The nanobody covers a surface of 50S ribosomal protein L30, from a Deltaproteobacteria bacterium, that takes in the N-terminus, several strands and a helical stretch near the C-terminus. All structures here are computed, and the effect of each sequence change is inferred from a model's assessment of the interface, not measured.

Target: MASLIKVTLKRSLSKCTERQRATLQGLGLRRRGGTKVLMDTREIRGMVVLMQHMLDVERFDGEDALRDSARLRKARASA

Starting nanobody: EVQLVESGGGLVQPGGSLRLSCAASGRNSEFELVGWFRQAPGKGRELVASIVSINGNTYYPDSVEGRFTISRDNAKRMVYLQMNSLRAEDTAVYYCAALEFISEDDRHSYWGQGTQVTVSS

Predicted structure:
Amino acid sequence: MASLIKVTLKRSLSKCTERQRATLQGLGLRRRGGTKVLMDTREIRGMVVLMQHMLDVERFDGEDALRDSARLRKARASA
Amino acid sequence: EVQLVESGGGLVQPGGSLRLSCAASGRNSEFELVGWFRQAPGKGRELVASIVSINGNTYYPDSVEGRFTISRDNAKRMVYLQMNSLRAEDTAVYYCAALEFISEDDRHSYWGQGTQVTVSS
């Protein structure tokens, strides 16, 4: 199974060009703080790299995540 | 608490079709990823289909590509697996599993108890 990408939009769209806005809309991101899970495809990776200055990105294996029925919480990021 | 219940399994002849259903009950949860696994006798669980909720992107291994189709009905909280051109090697217990992000840093997966599919002449 292909890896998945969890993306979070960190910045407002107000300063984006029309092209940048369309790219983020193609990722399903509409507002700062918005988070989406997408297939890690070549097309999606290209869009993410193009907009990476606006995104927080985490890759994970979807099959592994499904198989692990234990609740998983990430440690808080250190300040 | 979230529960998943599979249905639609049964006995079918080679070349036949079955449609499996996965119903979610309990807490109203939004699943980011749903998958169907199968476990044949003497084998481990194999992923046979998955769907990403946001845009409907799907994944299938080569063994079922072109024969199985995953779909969902968000209003009814149902996920389906349409299985066509069934073969003896598709005989297995089929499970649905769903991944929920409870918060940005907190996730959990849920599993049903399974439904038997038997392909035999």

Numbering runs sequentially along each chain and follows no antibody scheme. Each trial makes replacements in the incumbent, the best design so far, and is compared with it.

Trial 1 combines L33V in CDR1 with D106W and R107I in CDR3, a change predicted to reduce affinity sharply. The model cannot place the variant reliably. In the incumbent, binder Leu33 rests on the target's Met1, Leu4, Gly62 and Leu66, while binder Asp106 forms a salt bridge and binder Arg107 a backbone hydrogen bond. A shorter side chain or the lost charges could be responsible.

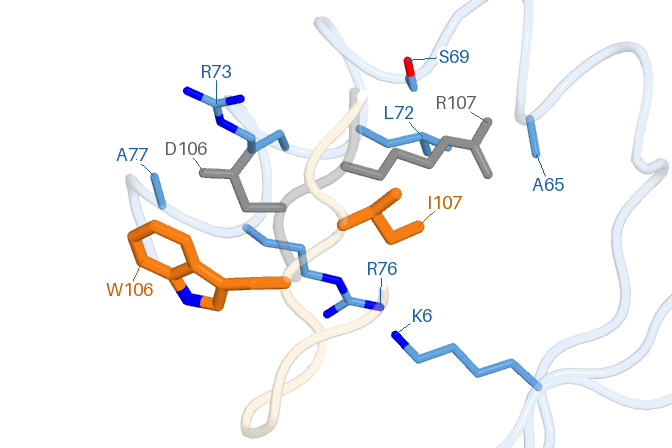
R107I and D106W near target Leu72 and Arg73, with old side chains gray, new ones orange and target residues blue. In every panel, a dashed line is a polar contact in that particular model; only those that persist from model to model count as bonds in the text.

Trial 2 makes L99Y and S109L in CDR3, and one would expect much weaker binding. Again no dependable pose emerges. Binder Ser109 hydrogen-bonds to the target backbone at Leu66, Asp68 and Ser69, which a leucine side chain cannot do. Tyrosine may also crowd the spot where binder Leu99 meets target Phe60 and Ala65.

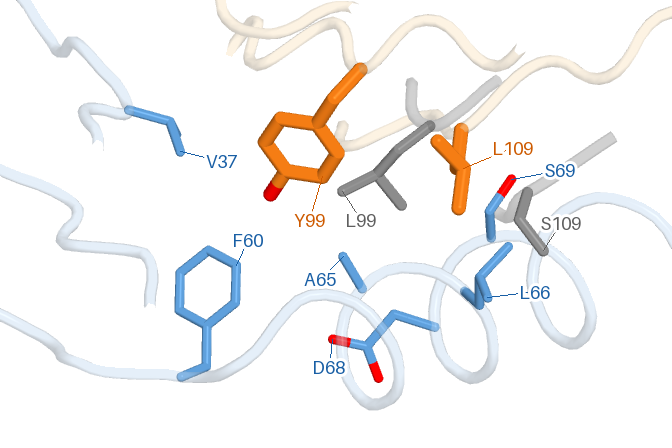
S109L and L99Y with target Phe60, Ala65, Leu66 and Ser69.

Trial 3 pairs E32D in CDR1 with S109N, and the predicted call is enhanced binding. Binder Asp32 touches target Val37 as glutamate did. Binder Asn109 hydrogen-bonds to the backbone of target Ala65, Leu66 and Asp68, and its amide plausibly suits the exposed backbone at this helix end. Contacts shift elsewhere too, so neither replacement earns sole credit. Both are carried forward.

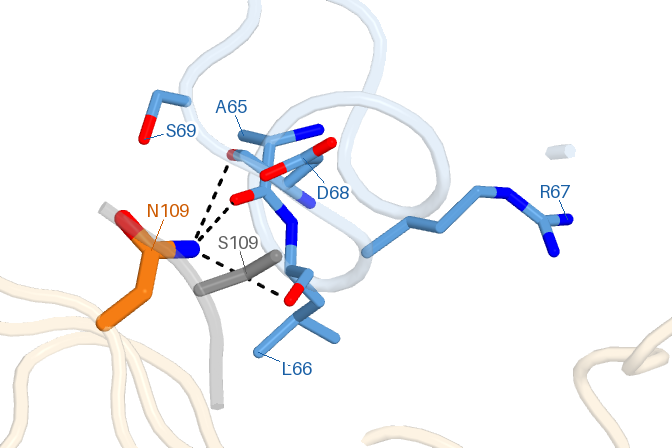
S109N beside target Ala65, Leu66 and Asp68.

Trial 4, G35R in CDR1 with D105L in CDR3, is computed to be strongly affinity-reducing. Binder Gly35 and Asp105 only graze target Leu66 and Lys74 respectively, yet the variant has no settled pose. Glycine may occupy a space too small for arginine.

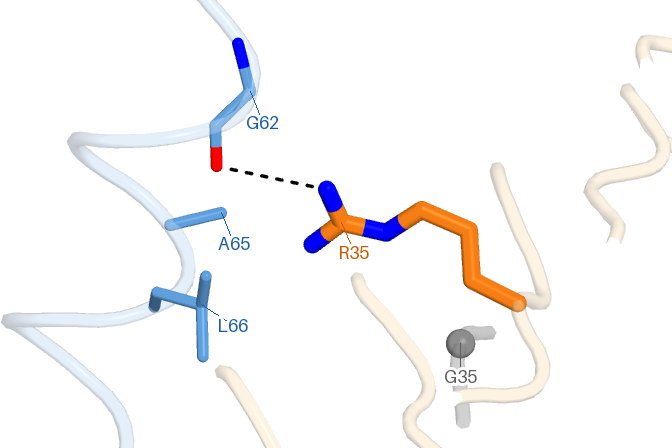
G35R near target Gly62, Ala65 and Leu66.

Trial 5 introduces I54V in CDR2 and R107P, and the variant is expected to bind far more tightly. Binder Val54 keeps isoleucine's contacts with target Lys36 and Leu38. Where binder Arg107 now only brushed the target, proline lies against target Ser69, Leu72 and Arg73, with a backbone hydrogen bond to Arg73. Binder Asn109 also gains hydrogen bonds to target Ser69. The ring may steady the loop, though its share of the gain is not isolated. This variant becomes the incumbent.

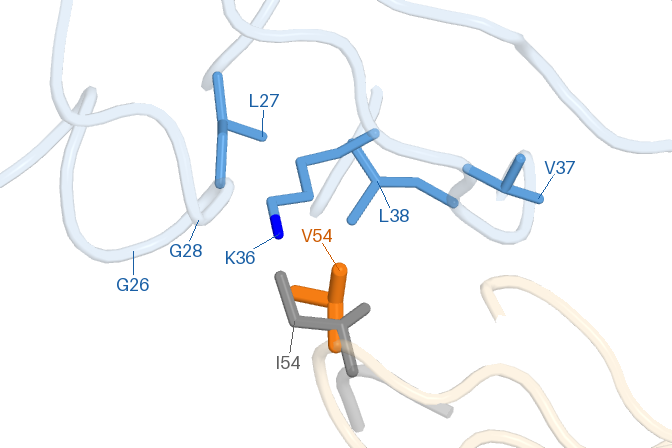
I54V beside target Lys36, Val37 and Leu38.

Trial 6 tries L33K with F101I in CDR3, and the prediction is a large loss of binding. No credible pose remains. Lysine would bring a charge to the nonpolar patch at target Leu4 and Leu66. Isoleucine removes the broad ring with which binder Phe101 spans target Lys6, Thr35, Val37 and Leu72.

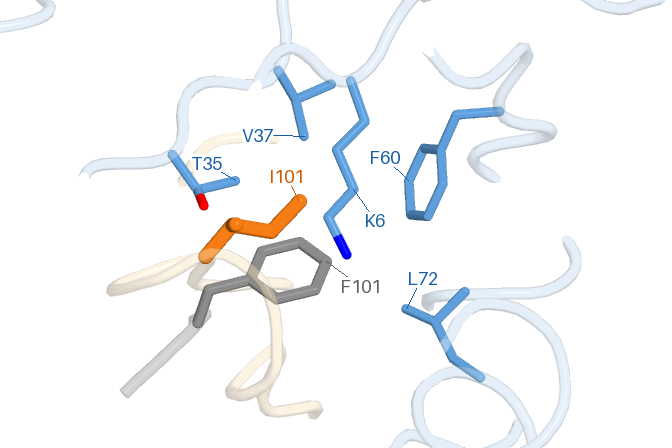
F101I among target Lys6, Thr35, Val37 and Leu72.

Trial 7, Y59K in CDR2 with D106G, is predicted to lower affinity greatly. Binder Lys59 still lies on target Met1 and Ala2 but lacks tyrosine's hydrogen bond to the Met1 backbone. Binder Asp106 has no stable contact in this incumbent, though glycine could loosen the loop. Consistent with that, nearby binder Glu104 loses its backbone hydrogen bond to target Lys6.

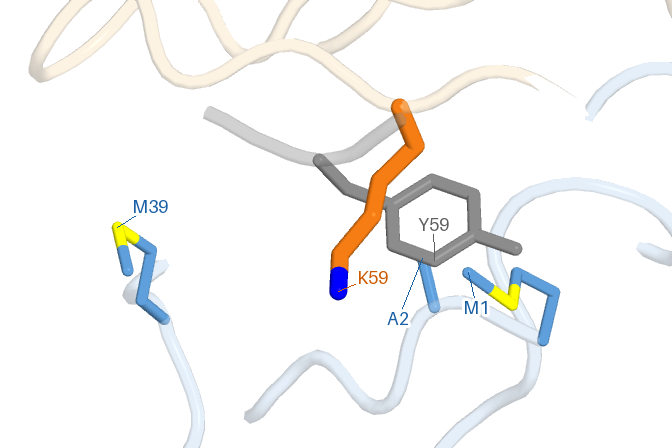
Y59K next to target Met1, Ala2 and Met39.

Trial 8 changes CDR2 with S50L, V52E and G56D, and one would expect tighter binding. Binder Ser50 hardly reached the target, whereas leucine settles against target Ala2, Gly62 and Leu66, plausibly extending the nonpolar contact. Binder Glu52 lies along target Leu38 and Met39, which valine only skimmed. Binder position 56 makes no lasting contact before or after. All three replacements enter the incumbent, with their separate contributions unknown.

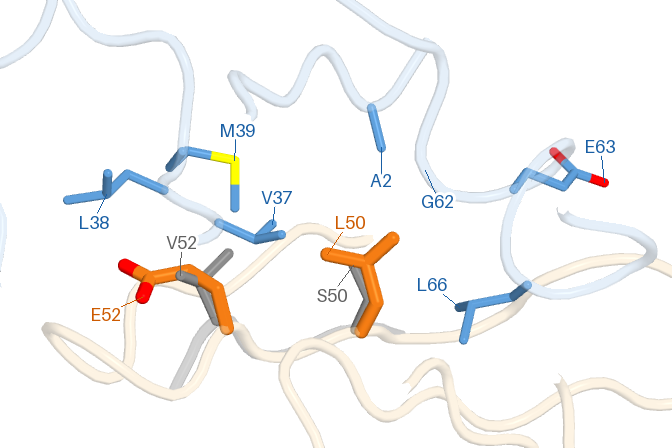
V52E and S50L with target Ala2, Leu38, Met39, Gly62 and Leu66.

Trial 9 makes L50R and D105Y, and the predicted call is reduced binding. Binder Arg50 gives up leucine's contacts and touches target Leu4 instead. Binder Tyr105 rests on target Arg76, forfeiting the salt bridge that aspartate now makes with target Lys6. Adding charge to a greasy patch and removing it from a basic one could each be costly.

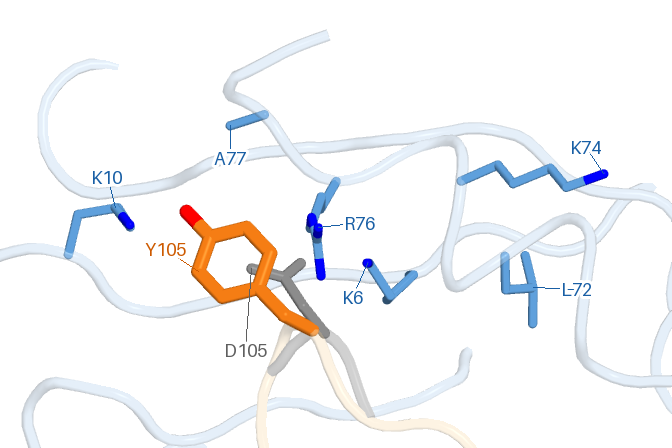
D105Y near target Lys6, Lys74 and Arg76.

Trial 10, D32N with V54H, is affinity-reducing in the model. Binder Asn32 stays on target Val37. Binder His54 keeps target Leu38 but leaves Lys36, reaching Leu27 and hydrogen-bonding to the Gly26 backbone. That new bond may not repay a poorer fit or the charge lost at binder position 32.

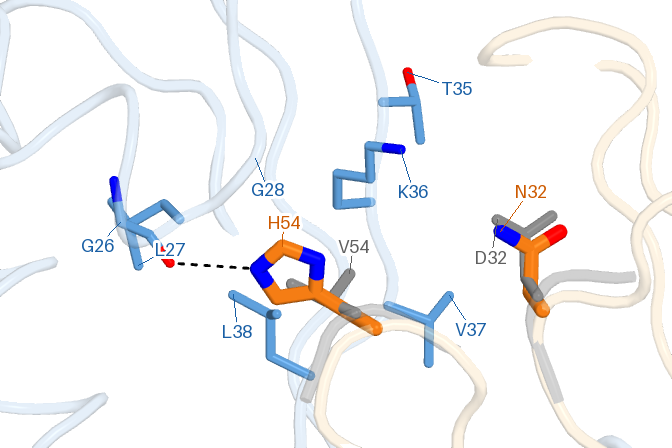
V54H and D32N with target Gly26, Leu27, Lys36, Val37 and Leu38.

Trial 11 combines E52L and P107F, and weaker binding is expected. Binder Leu52 adds contacts with target Leu4 and Val37, and binder Phe107 retains proline's partners. However, binder Leu33 loses target Leu4 and Gly62, and binder Leu50 loses target Ala2. The added nonpolar contact may come at the expense of existing packing.

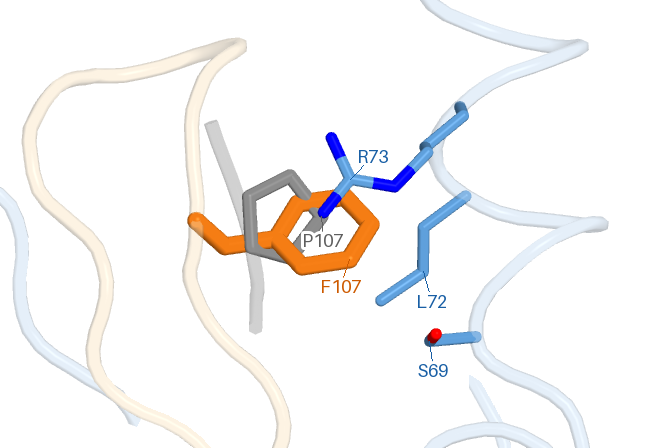
P107F against target Ser69, Leu72 and Arg73.

Trial 12 tests N57S in CDR2 with P107R, and the prediction is essentially no change in binding. Binder Ser57 still touches target Met39. The restored binder Arg107 meets target Ala65 and Leu72 without proline's backbone hydrogen bond, and binder Asp105 loses its salt bridge. The contacts do not explain the tie, which cautions against crediting trial 5 to proline alone. The incumbent stays.

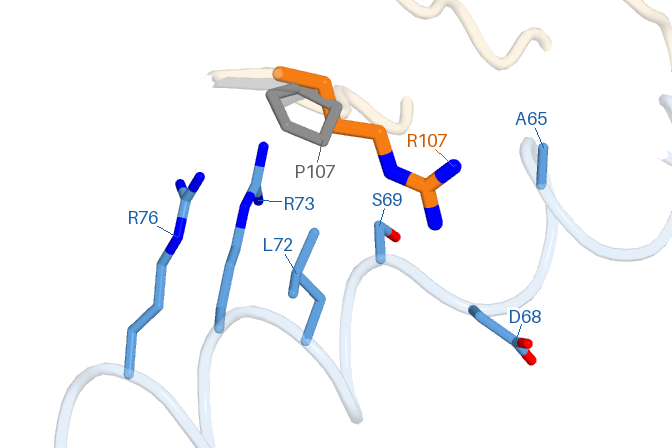
P107R near target Ala65, Ser69, Leu72 and Arg73.

Trial 13, H108Y and N109T in CDR3, is predicted to reduce affinity. Either ring at binder position 108 only brushes target Ser69. Binder Thr109 keeps the hydrogen bonds to the backbone of target Ala65 and Leu66 but loses those to Ser69. The shorter, branched side chain probably serves this helix end less fully than asparagine.

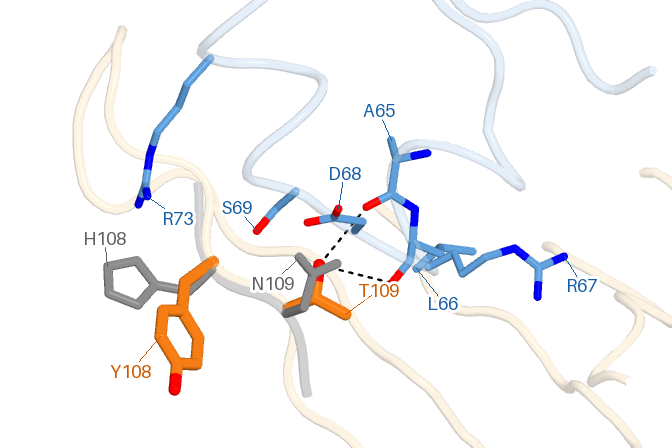
N109T and H108Y beside target Ala65, Leu66, Asp68 and Ser69.

Trial 14 pairs L50Y with P107V, and one would expect looser binding. Binder Tyr50 hydrogen-bonds to the backbone of target Ala2, and binder Val107 keeps proline's contacts. Yet binder Leu47 and Asn109 lose hydrogen bonds to target Glu63 and Ala65 respectively, as they did with Arg50. A large residue at binder position 50 may nudge the helix out of register.

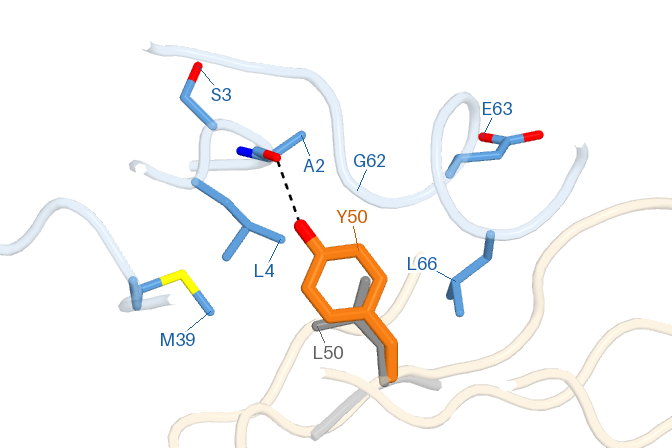
L50Y among target Ala2, Leu4, Gly62 and Leu66.

Trial 15 makes G35E and V54Y, and the predicted call is greatly reduced binding. The model finds no trustworthy arrangement. Glutamate would put bulk and charge near target Leu66, and tyrosine may be too large for valine's place by target Lys36 and Leu38.

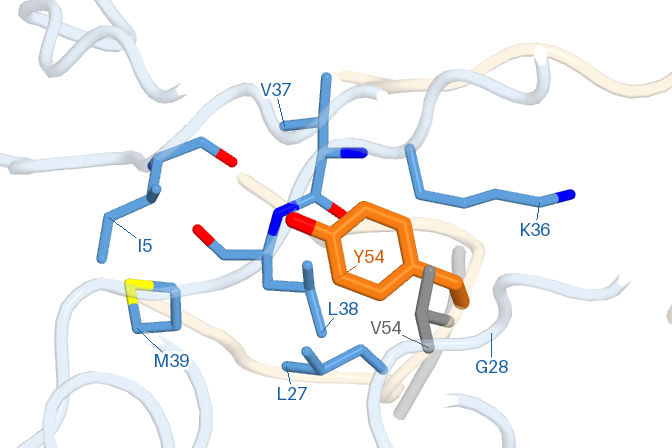
V54Y, laid onto the earlier design's pose, with target Leu27, Lys36 and Leu38.

Trial 16, V34I in CDR1 with N57A, is computed to be about affinity-neutral. Binder position 34 stays at the fringe of target Leu66, and binder Ala57 still meets target Met39. Together with the serine result, this suggests the amide at position 57 is dispensable. Neither replacement is kept.

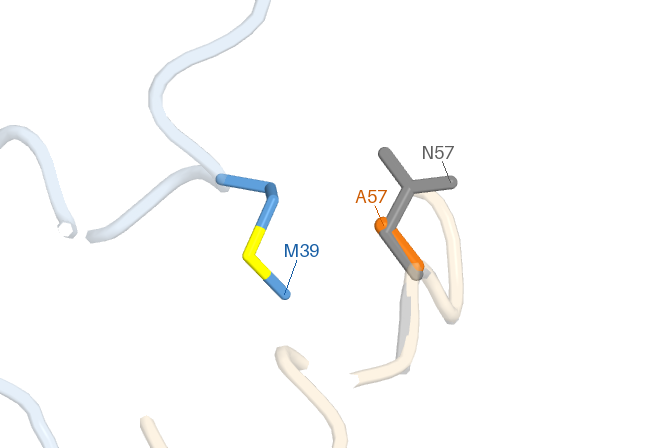
N57A beside target Met39.

Trial 17 brings together G35F, T58R in CDR2 and F101Y, and much weaker binding is expected. Binder Phe35 takes up target Gly62 and Leu66 while binder Leu33 loses both, suggesting competition for the same space. Binder Tyr101 keeps target Lys6 and Val37 but loses Thr35 and Leu72. Binder position 58 remains marginal, near target Met39.

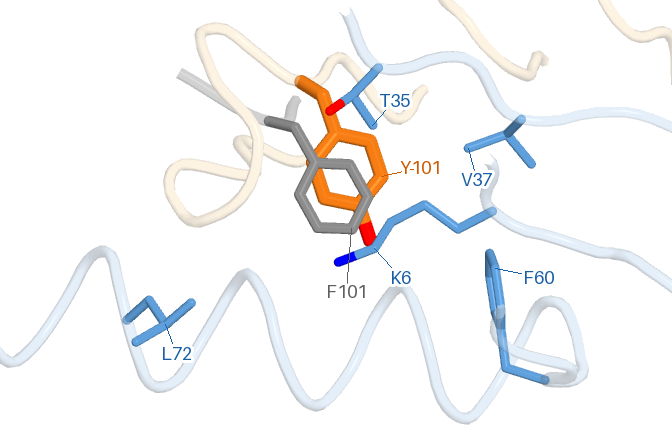
F101Y among target Lys6, Thr35, Val37 and Leu72.

Trial 18 combines L33Y and D106W, and the prediction is a steep fall in binding. The variant cannot be placed with confidence. Tyrosine may overfill leucine's site by target Leu4, Gly62 and Leu66, and tryptophan removes the salt bridge that binder Asp106 now makes with target Arg73.

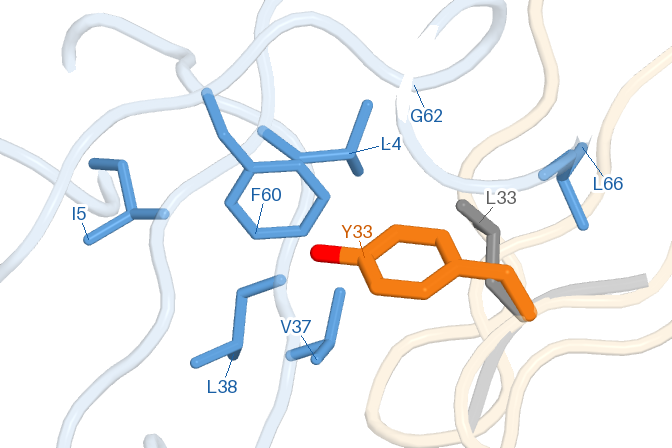
L33Y, laid onto the earlier design's pose, with target Leu4, Gly62 and Leu66.

The best design overall is the variant from trial 8, carrying E32D, S50L, V52E, I54V, G56D, R107P and S109N. Its interface is confidently modelled, and it is predicted to bind far better than the start.

Final nanobody: EVQLVESGGGLVQPGGSLRLSCAASGRNSEFDLVGWFRQAPGKGRELVALIESVNDNTYYPDSVEGRFTISRDNAKRMVYLQMNSLRAEDTAVYYCAALEFISEDDPHNYWGQGTQVTVSS

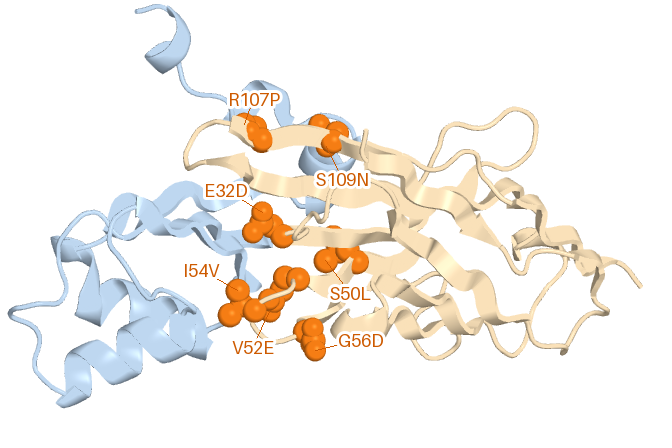
The final complex, with the target pale blue, the binder pale orange and the side chains that differ from the start as orange spheres.

Because every trial changes several residues, the preferences at single positions remain inferences. On the patch formed by target Ala2, Leu4, Gly62 and Leu66, the predictions favor medium-sized nonpolar side chains, namely binder Leu33 and Leu50, with Gly35 leaving room. Binder framework residues Phe37, Arg45, Leu47 and Trp111, never varied here, support the adjoining contact with target Glu63, Leu66 and Arg67. Across the strands, the favored binder residues are Phe101 over target Lys6 and Val37, Leu99 on target Phe60, and a compact aliphatic at 54 beside target Lys36 and Leu38. Binder Tyr59 covers the target's N-terminus.

Along the polar edge, the predictions favor an amide at binder position 109 for the backbone from target Ala65 to Ser69. They also favor acidic residues at binder positions 104, 105 and 106, facing target Lys10, Lys6 and Arg73 respectively. Proline or arginine serves at binder position 107, and position 57 accepts small residues. They disfavor replacing binder Leu33, Gly35 or Phe101, since every variant that does so fares far worse. They also weigh against large side chains at binder positions 50 and 54, loss of the acids at 105 and 106, and new contacts that displace established ones.